Designing a minibinder against the sensor histidine kinase RcsC

The binder covers one helix of RcsC, a sensor histidine kinase from Methylobacteriaceae, along with an adjoining loop and strand. This surface mixes leucine and methionine with acidic side chains.

Target sequence: MTSDLDRHDQASRQEDPRQDELDAPCDAAPVVLLVEDDGLLLMEAADTLAEAGFTVLEAPHADQALKVLESRPDVEVLMTDVDMPLGSMNGFALARLVSRRWPRIPVLVVSGMGSPGPHDMPPGARFIPKPYAPSALVRTLHDTVRRAA

Starting binder: SRRRELRRRLRESLREVYPRIIEKHGFKDNPERQRAVRNAVYEVYKRHLDRGPDEDLSVEALYDEVLRALQ

Predicted starting complex, target first:
């Protein structure tokens, strides 16, 4: 009497799949690049998105975000906070730069500073005010990735 | 997944490490040191994620790692 009726009998796993379990084989877990210069907020947001099934790449400032974009063509969406005062550019500037250099990558901008002005964001970029519900963030990112596909 | 579980365990422990360092070293009135500690926390978090599963994710071990990264 065993629940192992399946034919998944792998008594020896020499060809271990790099110990990835379900991360890789789902039908294209979306790749999000998350940009935030507060290390605790970055860690928290990355955890939220990973729990929701995203593949999360992290950058603590705009310069690192650009390096990731240059090396990872599989990034499907950029999510950036606006208020990054000690970096080379804030999140609105980063969003505009990314929209010009990688026009196929949609951009989501997150900020506690209220509504963006008419020229703050590139066309088609989406905005989420802080504070936000994690479920609303996840839905918005899924919608964004789906529409860009 | 194992990576999601690793993120969760690291996050839970490191969230406890941060305030203990701030309190123990008297950084409550020092925003620059507070930011440095938060960035050290992120570096330790990232290092464990990049290395893959690590068995010592205790608050005590991570505390020491964050202090070393703060240097």
């Amino acid at each position: 009497m065993t629940s192992d009726l399946d034919r998944h009998d792998q008594a020896s796993r020499q060809e271990d799949p790099r110990q990835d379990e379900l991360d890789a084989p789902c039908d294209a877990a979306p790749v999000v690049l998350l940009v935030e210069d507060d290390g605790l907020l970055l860690m928290e947001a990355a955890d939220t998105l990973a729990e929701a099934g995203f593949t999360v790449l992290e950058a603590p400032h705009a310069d690192q975000a650009l390096k990731v974009l240059e090396s990872r063509p599989d990034v499907e969406v950029l999510m950036t906070d606006v208020d990054m005062p000690l970096g080379s550019m804030n999140g609105f500037a980063l969003a505009r730069l990314v929209s010009r250099r990688w026009p196929r990558i949609p951009v989501l901008v997150v900020s506690g500073m209220g509504s963006p002005g008419p020229h703050d964001m590139p066309p088609g970029a989406r905005f989420i005010p802080k504070p936000y519900a994690p479920s609303a963030l996840v839905r918005t990112l899924h919608d964004t990735v789906r529409r860009a596909a | 997944s194992r990576r999601r579980e690793l993120r969760r365990r690291l996050r839970e422990s490191l969230r406890e490490v941060y305030p203990r360092i701030i309190e123990k070293h008297g950084f409550k009135d020092n925003p620059e040191r507070q930011r440095a500690v938060r960035n050290a926390v992120y570096e330790v978090y990232k290092r464990h994620l990049d290395r893959g599963p690590d068995e010592d994710l205790s608050v005590e071990a991570l505390y020491d790692e964050v202090l070393r990264a703060l240097q």

All structures and binding effects here are computed, and nothing has been measured. Each trial edits the binder, starting from the best design so far, and edits carry forward only where stated.

Problem 1. Asn39, in the binder's second helix, grazes target Asp37 and Gly39. What does N39E do?

Solution. Predicted binding is reduced. Glu39 finds no lasting contact, and the nearby target aspartates may repel its charge.

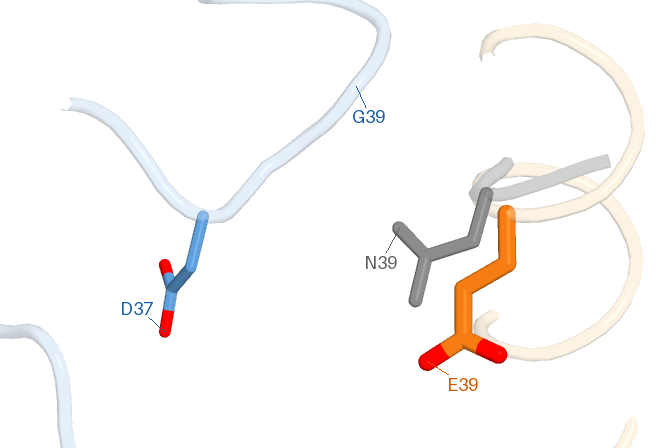
N39E near target Asp37 and Gly39, with the old side chain gray, the new one orange and target residues blue. The close-ups each come from a single predicted structure, whose polar contacts are dashed; a bond that most other predictions lack is treated as absent in the text.

Problem 2. Arg4, in the binder's first helix, rests against target Ala50 and Glu51 and hydrogen-bonds to the Ala50 backbone. How does R4I fare?

Solution. Predicted binding is essentially unchanged. Ile4 only brushes Ala50, but new contacts may compensate: binder Tyr42 reaches target Pro60, and binder Tyr45 hydrogen-bonds to target Glu58.

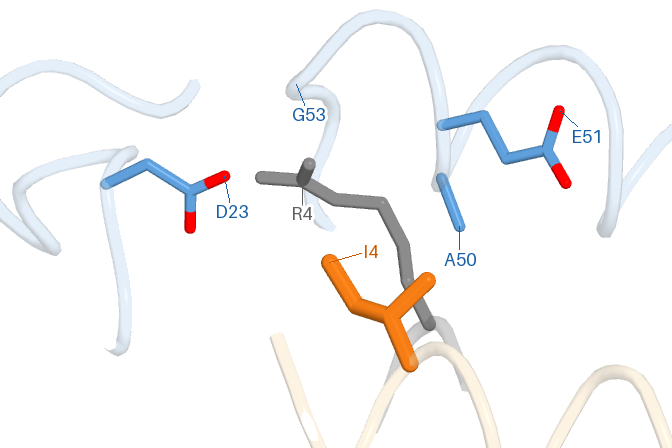
R4I beside target Ala50 and Glu51.

Problem 3. Binder Val41 touches target Leu40 and Met43, while binder Tyr42 covers target Gly39, Leu42 and Glu58. What follows from V41A/Y42F?

Solution. Predicted affinity stays about level. Ala41 barely reaches Met43, while Phe42 keeps the ring's contacts, suggesting that the hydroxyl is dispensable here.

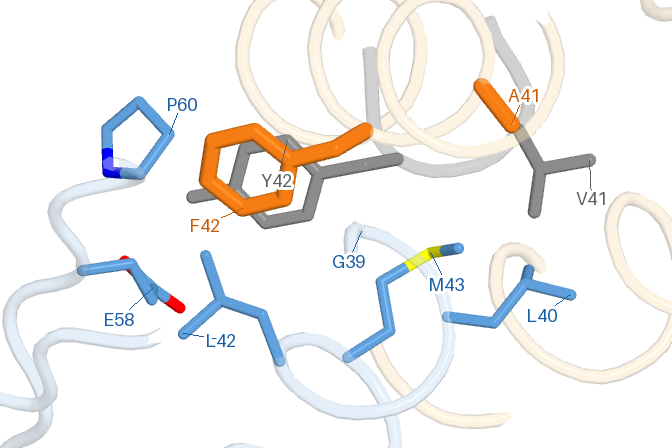
V41A/Y42F with target Gly39, Leu40, Leu42, Met43 and Glu58.

Problem 4. Binder Arg2 skims target Gln19, and binder Tyr42 lies against target Gly39, Leu42 and Glu58. What about R2L/Y42M?

Solution. The variant greatly underperforms in silico and cannot be placed reliably on the target. Losing the aromatic ring is a plausible cause, though neither edit is tested alone.

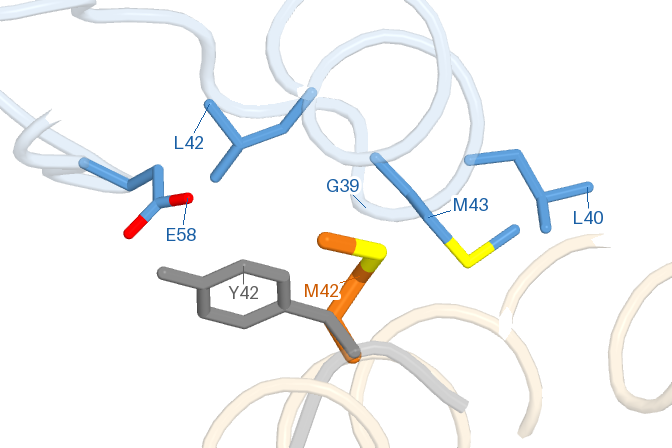
Y42M laid onto the earlier pose, near target Gly39, Leu42 and Glu58.

Problem 5. Binder Arg15 forms a salt bridge with target Glu44, and binder Tyr45 leans on target Met43. What does R15L/Y45R do?

Solution. The modelled interaction gets stronger, and both edits carry forward. Both new residues touch Met43, and Arg45 bridges to target Asp47 and Glu58. On the binder, Arg7 gains a bridge to Asp47 and Tyr42 a hydrogen bond to Glu58, while Lys46 loses its Glu58 bridge. Together the edits probably suit a greasy patch bordered by acids.

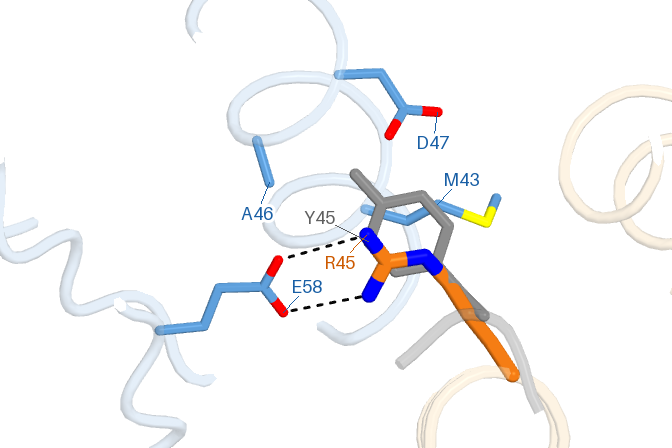
Y45R with target Met43, Asp47 and Glu58.

Problem 6. Binder Arg3 has no stable contact, while Arg45 engages target Met43, Asp47 and Glu58. How does R3K/R45E fare?

Solution. Predicted affinity decreases sharply. The binder shifts, its Lys3 meets target Asp20, and Glu45 keeps Met43 but neither salt bridge. An acid facing acids is the likely problem.

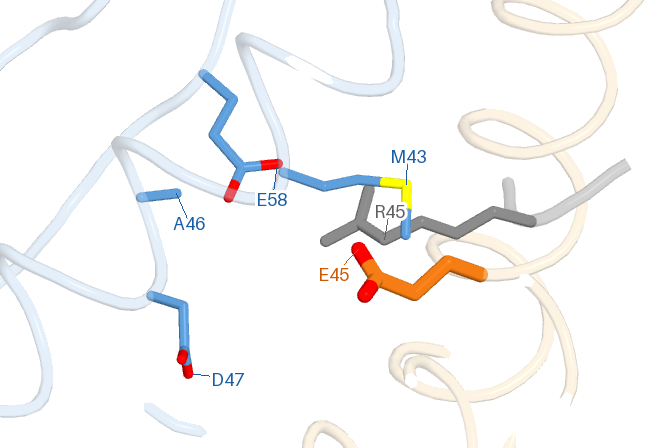
R45E with target Met43, Asp47 and Glu58.

Problem 7. Arg7, in the binder's first helix, pairs with target Asp47 and Glu58. What does R7H bring?

Solution. The modelled interaction gets weaker. The pose moves, and His7 offers only a hydrogen bond to Asp47. Shorter and mostly neutral, histidine probably cannot serve both acids.

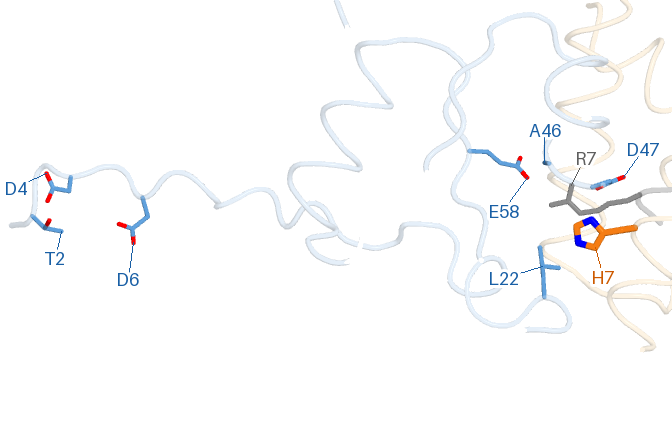
R7H near target Asp47 and Glu58.

Problem 8. Binder Leu15 and Arg45 both touch target Met43, and Arg45 also bridges to target Asp47 and Glu58. What about L15M/R45G?

Solution. Predicted binding is reduced. Met15 spreads over target Leu40 and Met43, but Gly45 holds no contact. The lost bridges, and perhaps glycine's poor fit in helices, may outweigh the added packing.

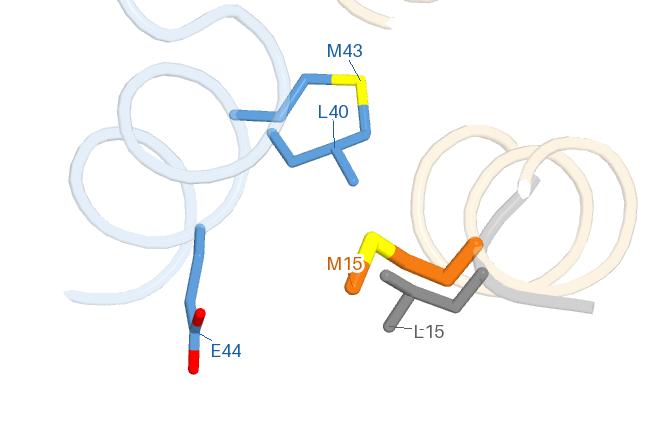
L15M with target Leu40, Met43 and Glu44.

Problem 9. Lys46, in the binder's second helix, now lacks a regular target partner. What does K46Q do?

Solution. Predicted affinity increases, and the edit is kept. Gln46 only grazes target Glu58, so contacts explain little. Less crowding of positive charge beside binder Arg45 is one possibility.

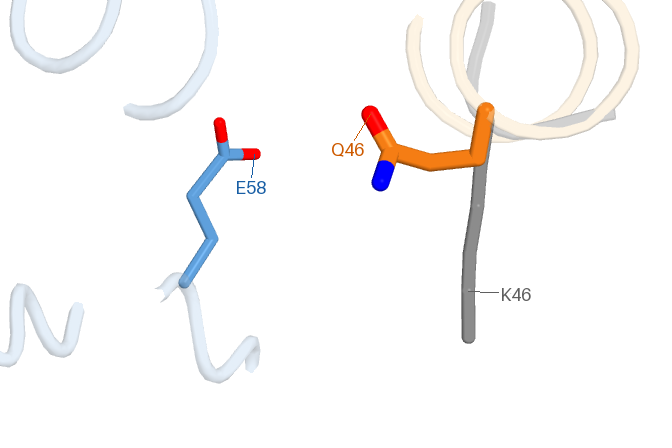
K46Q near target Glu58.

Problem 10. With Gln46 in place, binder Arg7 still pairs with target Asp47 and Glu58. How does R7H fare in this setting?

Solution. It again underperforms in silico. A hydrogen bond to Asp47 replaces both salt bridges, apparently a poor exchange in either background.

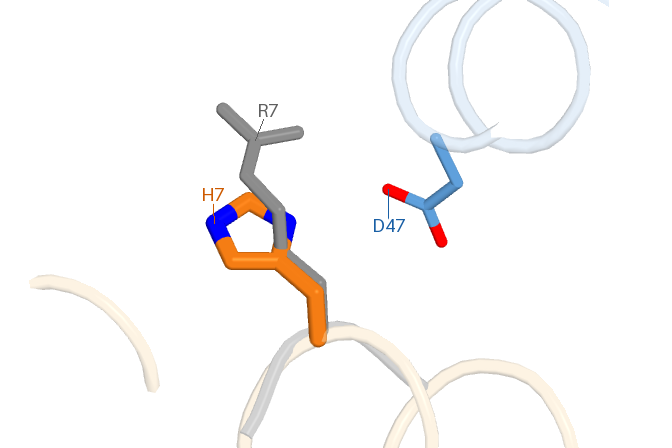
R7H near target Asp47, with the old binder laid onto the new pose.

Problem 11. Binder Arg7 holds those same acids. In the second helix, Arg35 bridges to target Asp37 and Asp38 and hydrogen-bonds to the Asp37 backbone. What follows from R7Y/R35Y?

Solution. The modelled interaction gets much weaker. Tyr7 scarcely reaches target Asp47 and Glu58, while Tyr35 hydrogen-bonds to Asp37 and touches target Leu86. Neutral rings seem unable to replace the charge pairs.

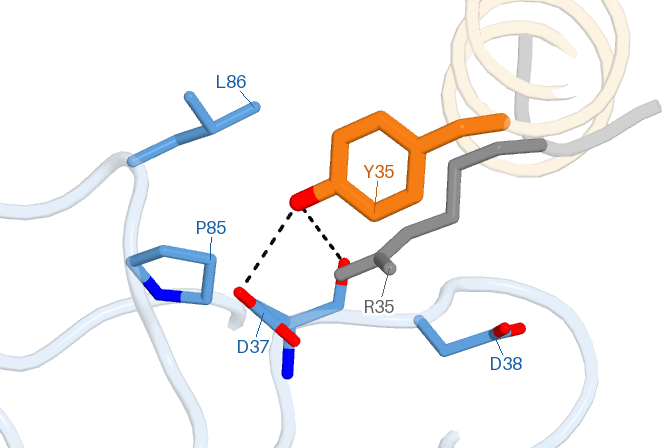
R35Y with target Asp37, Asp38 and Leu86.

Problem 12. What happens when binder Arg35, the partner of target Asp37 and Asp38, changes alone in R35N?

Solution. Predicted binding is greatly reduced. Asn35 touches only target Leu86, and binder Asn39 loses a hydrogen bond to the target Gly39 backbone. Asparagine likely lacks the reach and charge this loop favors.

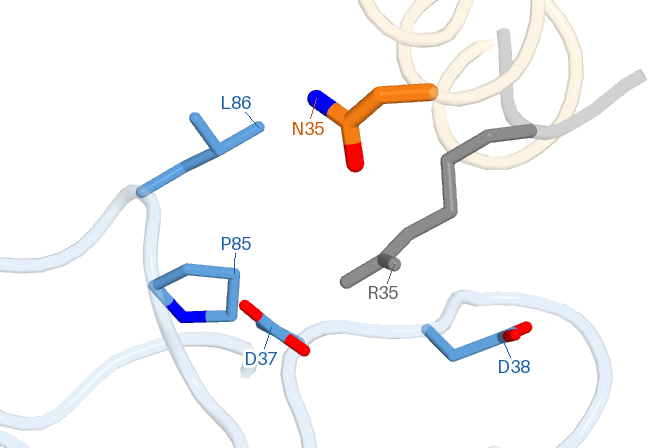
R35N with target Asp37, Asp38 and Leu86.

Problem 13. Arg11, in the binder's first helix, lies against target Asp47 in a salt bridge. What does R11Y do?

Solution. Predicted affinity decreases steeply. Tyr11 contacts target Met43, Glu44 and Asp47. Binder Arg8 gains a bridge to Asp47, but binder Arg7 and Arg45 lose theirs, and Leu15 leaves Met43. The ring may disrupt its neighbors' network.

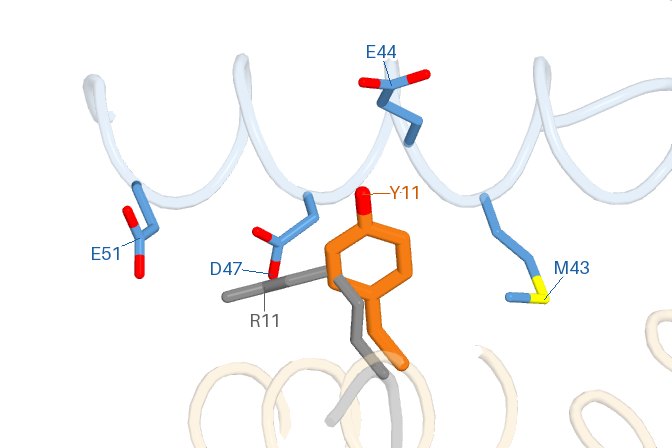
R11Y with target Met43, Glu44 and Asp47.

Problem 14. Binder Arg7 spans target Asp47 and Glu58. How does R7K fare?

Solution. The modelled interaction gets far weaker. Lys7 merely skims Glu58. Since the charge is retained, arginine's length and forked tip probably matter.

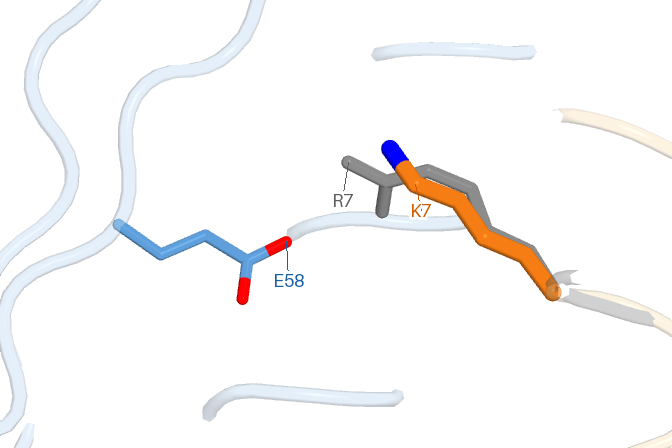
R7K near target Glu58, with the old binder laid onto the new pose.

Problem 15. Binder Arg35 pairs with target Asp37 and Asp38, while binder Asp50 has no lasting contact. What about R35K/D50E?

Solution. Predicted binding is about unchanged. Lys35 keeps a salt bridge to Asp37, which may suffice, and Glu50 stays unengaged.

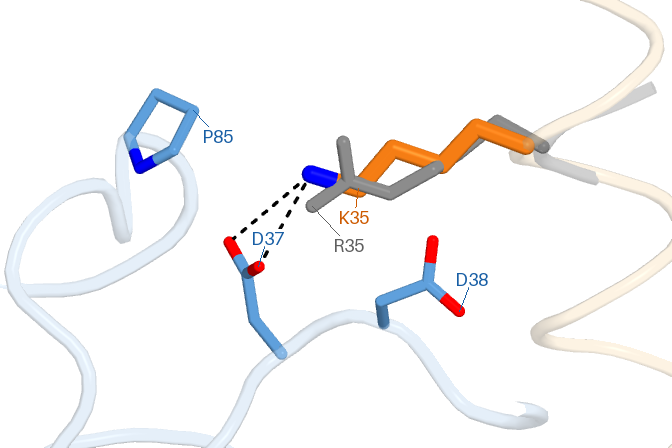
R35K with target Asp37, Asp38 and Pro85.

Problem 16. Binder Arg7 bridges to target Asp47 and Glu58, and binder Arg35 to target Asp37 and Asp38. What does R7P/R35I bring?

Solution. This variant underperforms in silico. Pro7 hardly meets Asp47 and Ile35 has no stable partner, so lost charge pairs are the likely cause. The contacts do not explain why the drop is smaller than for R7K or R35N.

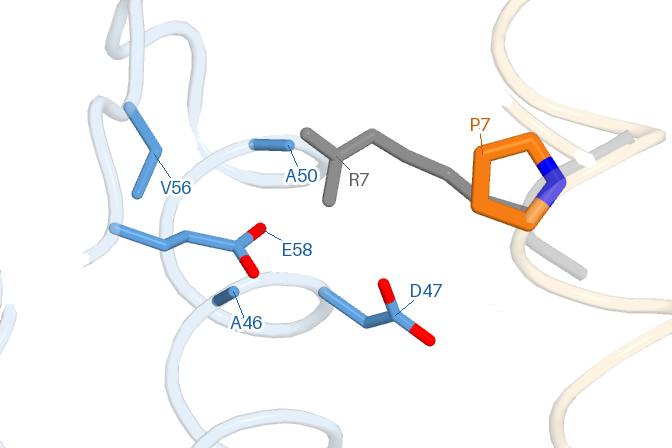
R7P near target Asp47, Ala50 and Glu58.

Problem 17. Binder Arg4 now just brushes target Glu51. Binder Tyr42 covers target Gly39 and Leu42 and hydrogen-bonds to Glu58. What follows from R4F/Y42R?

Solution. Predicted affinity decreases greatly. Phe4 rests on target Ala50 and Glu51, and Arg42 on target Gly39, Leu42 and Pro60. The hydrogen bond to Glu58 disappears, as does binder Asn39's bond to Gly39. Ring loss is again a suspect, though not isolated.

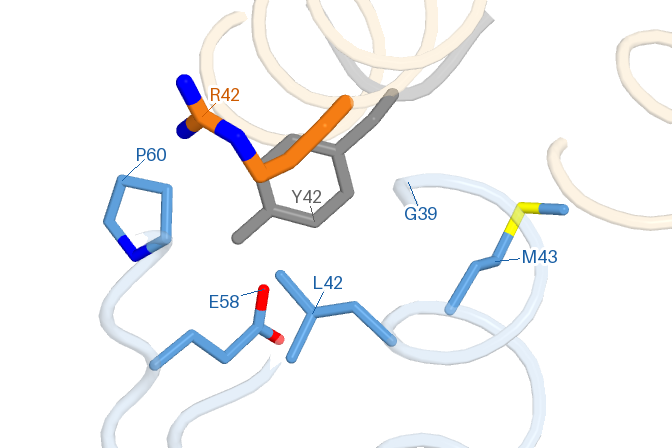
Y42R with target Gly39, Leu42, Glu58 and Pro60.

Problem 18. Binder Glu12 has no regular contact, while Tyr42 meets target Gly39, Leu42 and Glu58. What does E12R/Y42W do?

Solution. Predicted binding is improved, and both edits are kept. Trp42 covers target Gly39, Leu42, Glu58 and Pro60 and hydrogen-bonds to Glu58. Binder Arg4 now touches target Ala50, and binder Arg8 bridges to target Glu51. The larger ring probably fits better, though Arg12, still without a partner, may help through its charge.

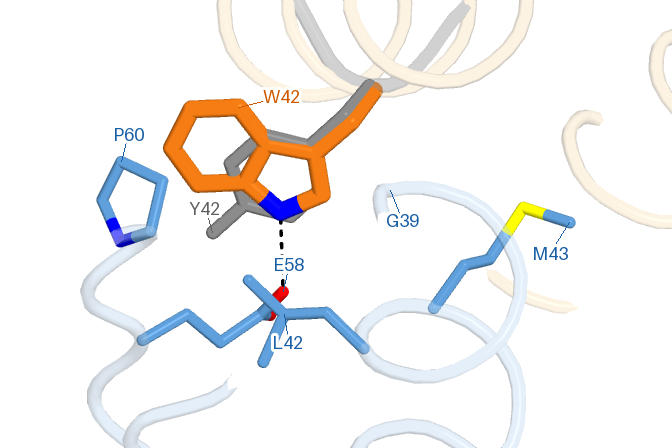
Y42W with target Gly39, Leu42, Glu58 and Pro60, the old binder laid onto the new pose.

Problem 19. Binder Arg9 has no stable contact, while Arg35 holds target Asp37 by a salt bridge and a backbone hydrogen bond. How does R9K/R35K fare?

Solution. Predicted affinity holds about steady. Lys9 stays unengaged, and Lys35 keeps the bridge without the backbone bond, again suggesting that charge matters most here.

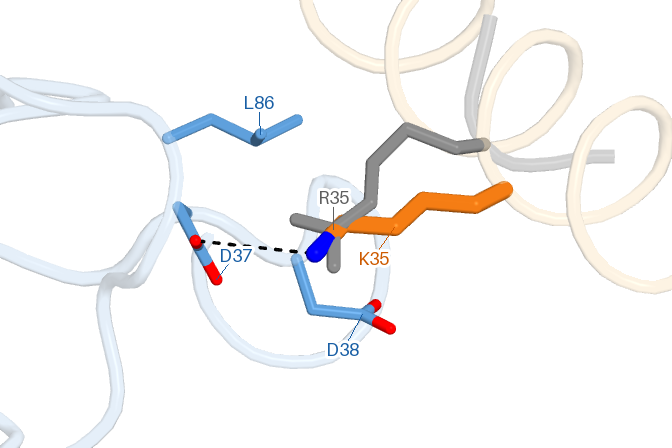
R35K with target Asp37, Asp38 and Leu86.

The overall best design comes from trial 18. It carries E12R/R15L/Y42W/Y45R/K46Q and far outperforms the start in silico.

Final binder: SRRRELRRRLRRSLLEVYPRIIEKHGFKDNPERQRAVRNAVWEVRQRHLDRGPDEDLSVEALYDEVLRALQ

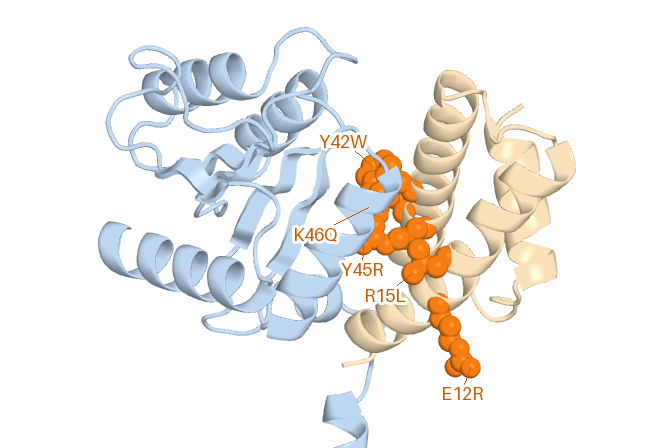
The final complex, with the target pale blue, the binder pale orange and side chains changed from the start as orange spheres.

The predictions favor a binder that surrounds a hydrophobic center with positive charge. Arginines at binder positions 7 and 45 pair with target Asp47 and Glu58, with binder Arg11 alongside them against Met43 and Asp47. Position 35 takes either arginine or lysine to meet target Asp37, while binder Arg38, never edited, pairs with target Asp38.

In the center, binder Leu15 covers target Met43, and binder Tyr18 and Val41 cover target Leu40. The models prefer an aromatic ring at binder position 42, tryptophan in the best design, and glutamine over lysine at 46. They disfavor designs with acids at 39 or 45, neutral residues at 35, tyrosine at 11, or any tested replacement for Arg7, even lysine.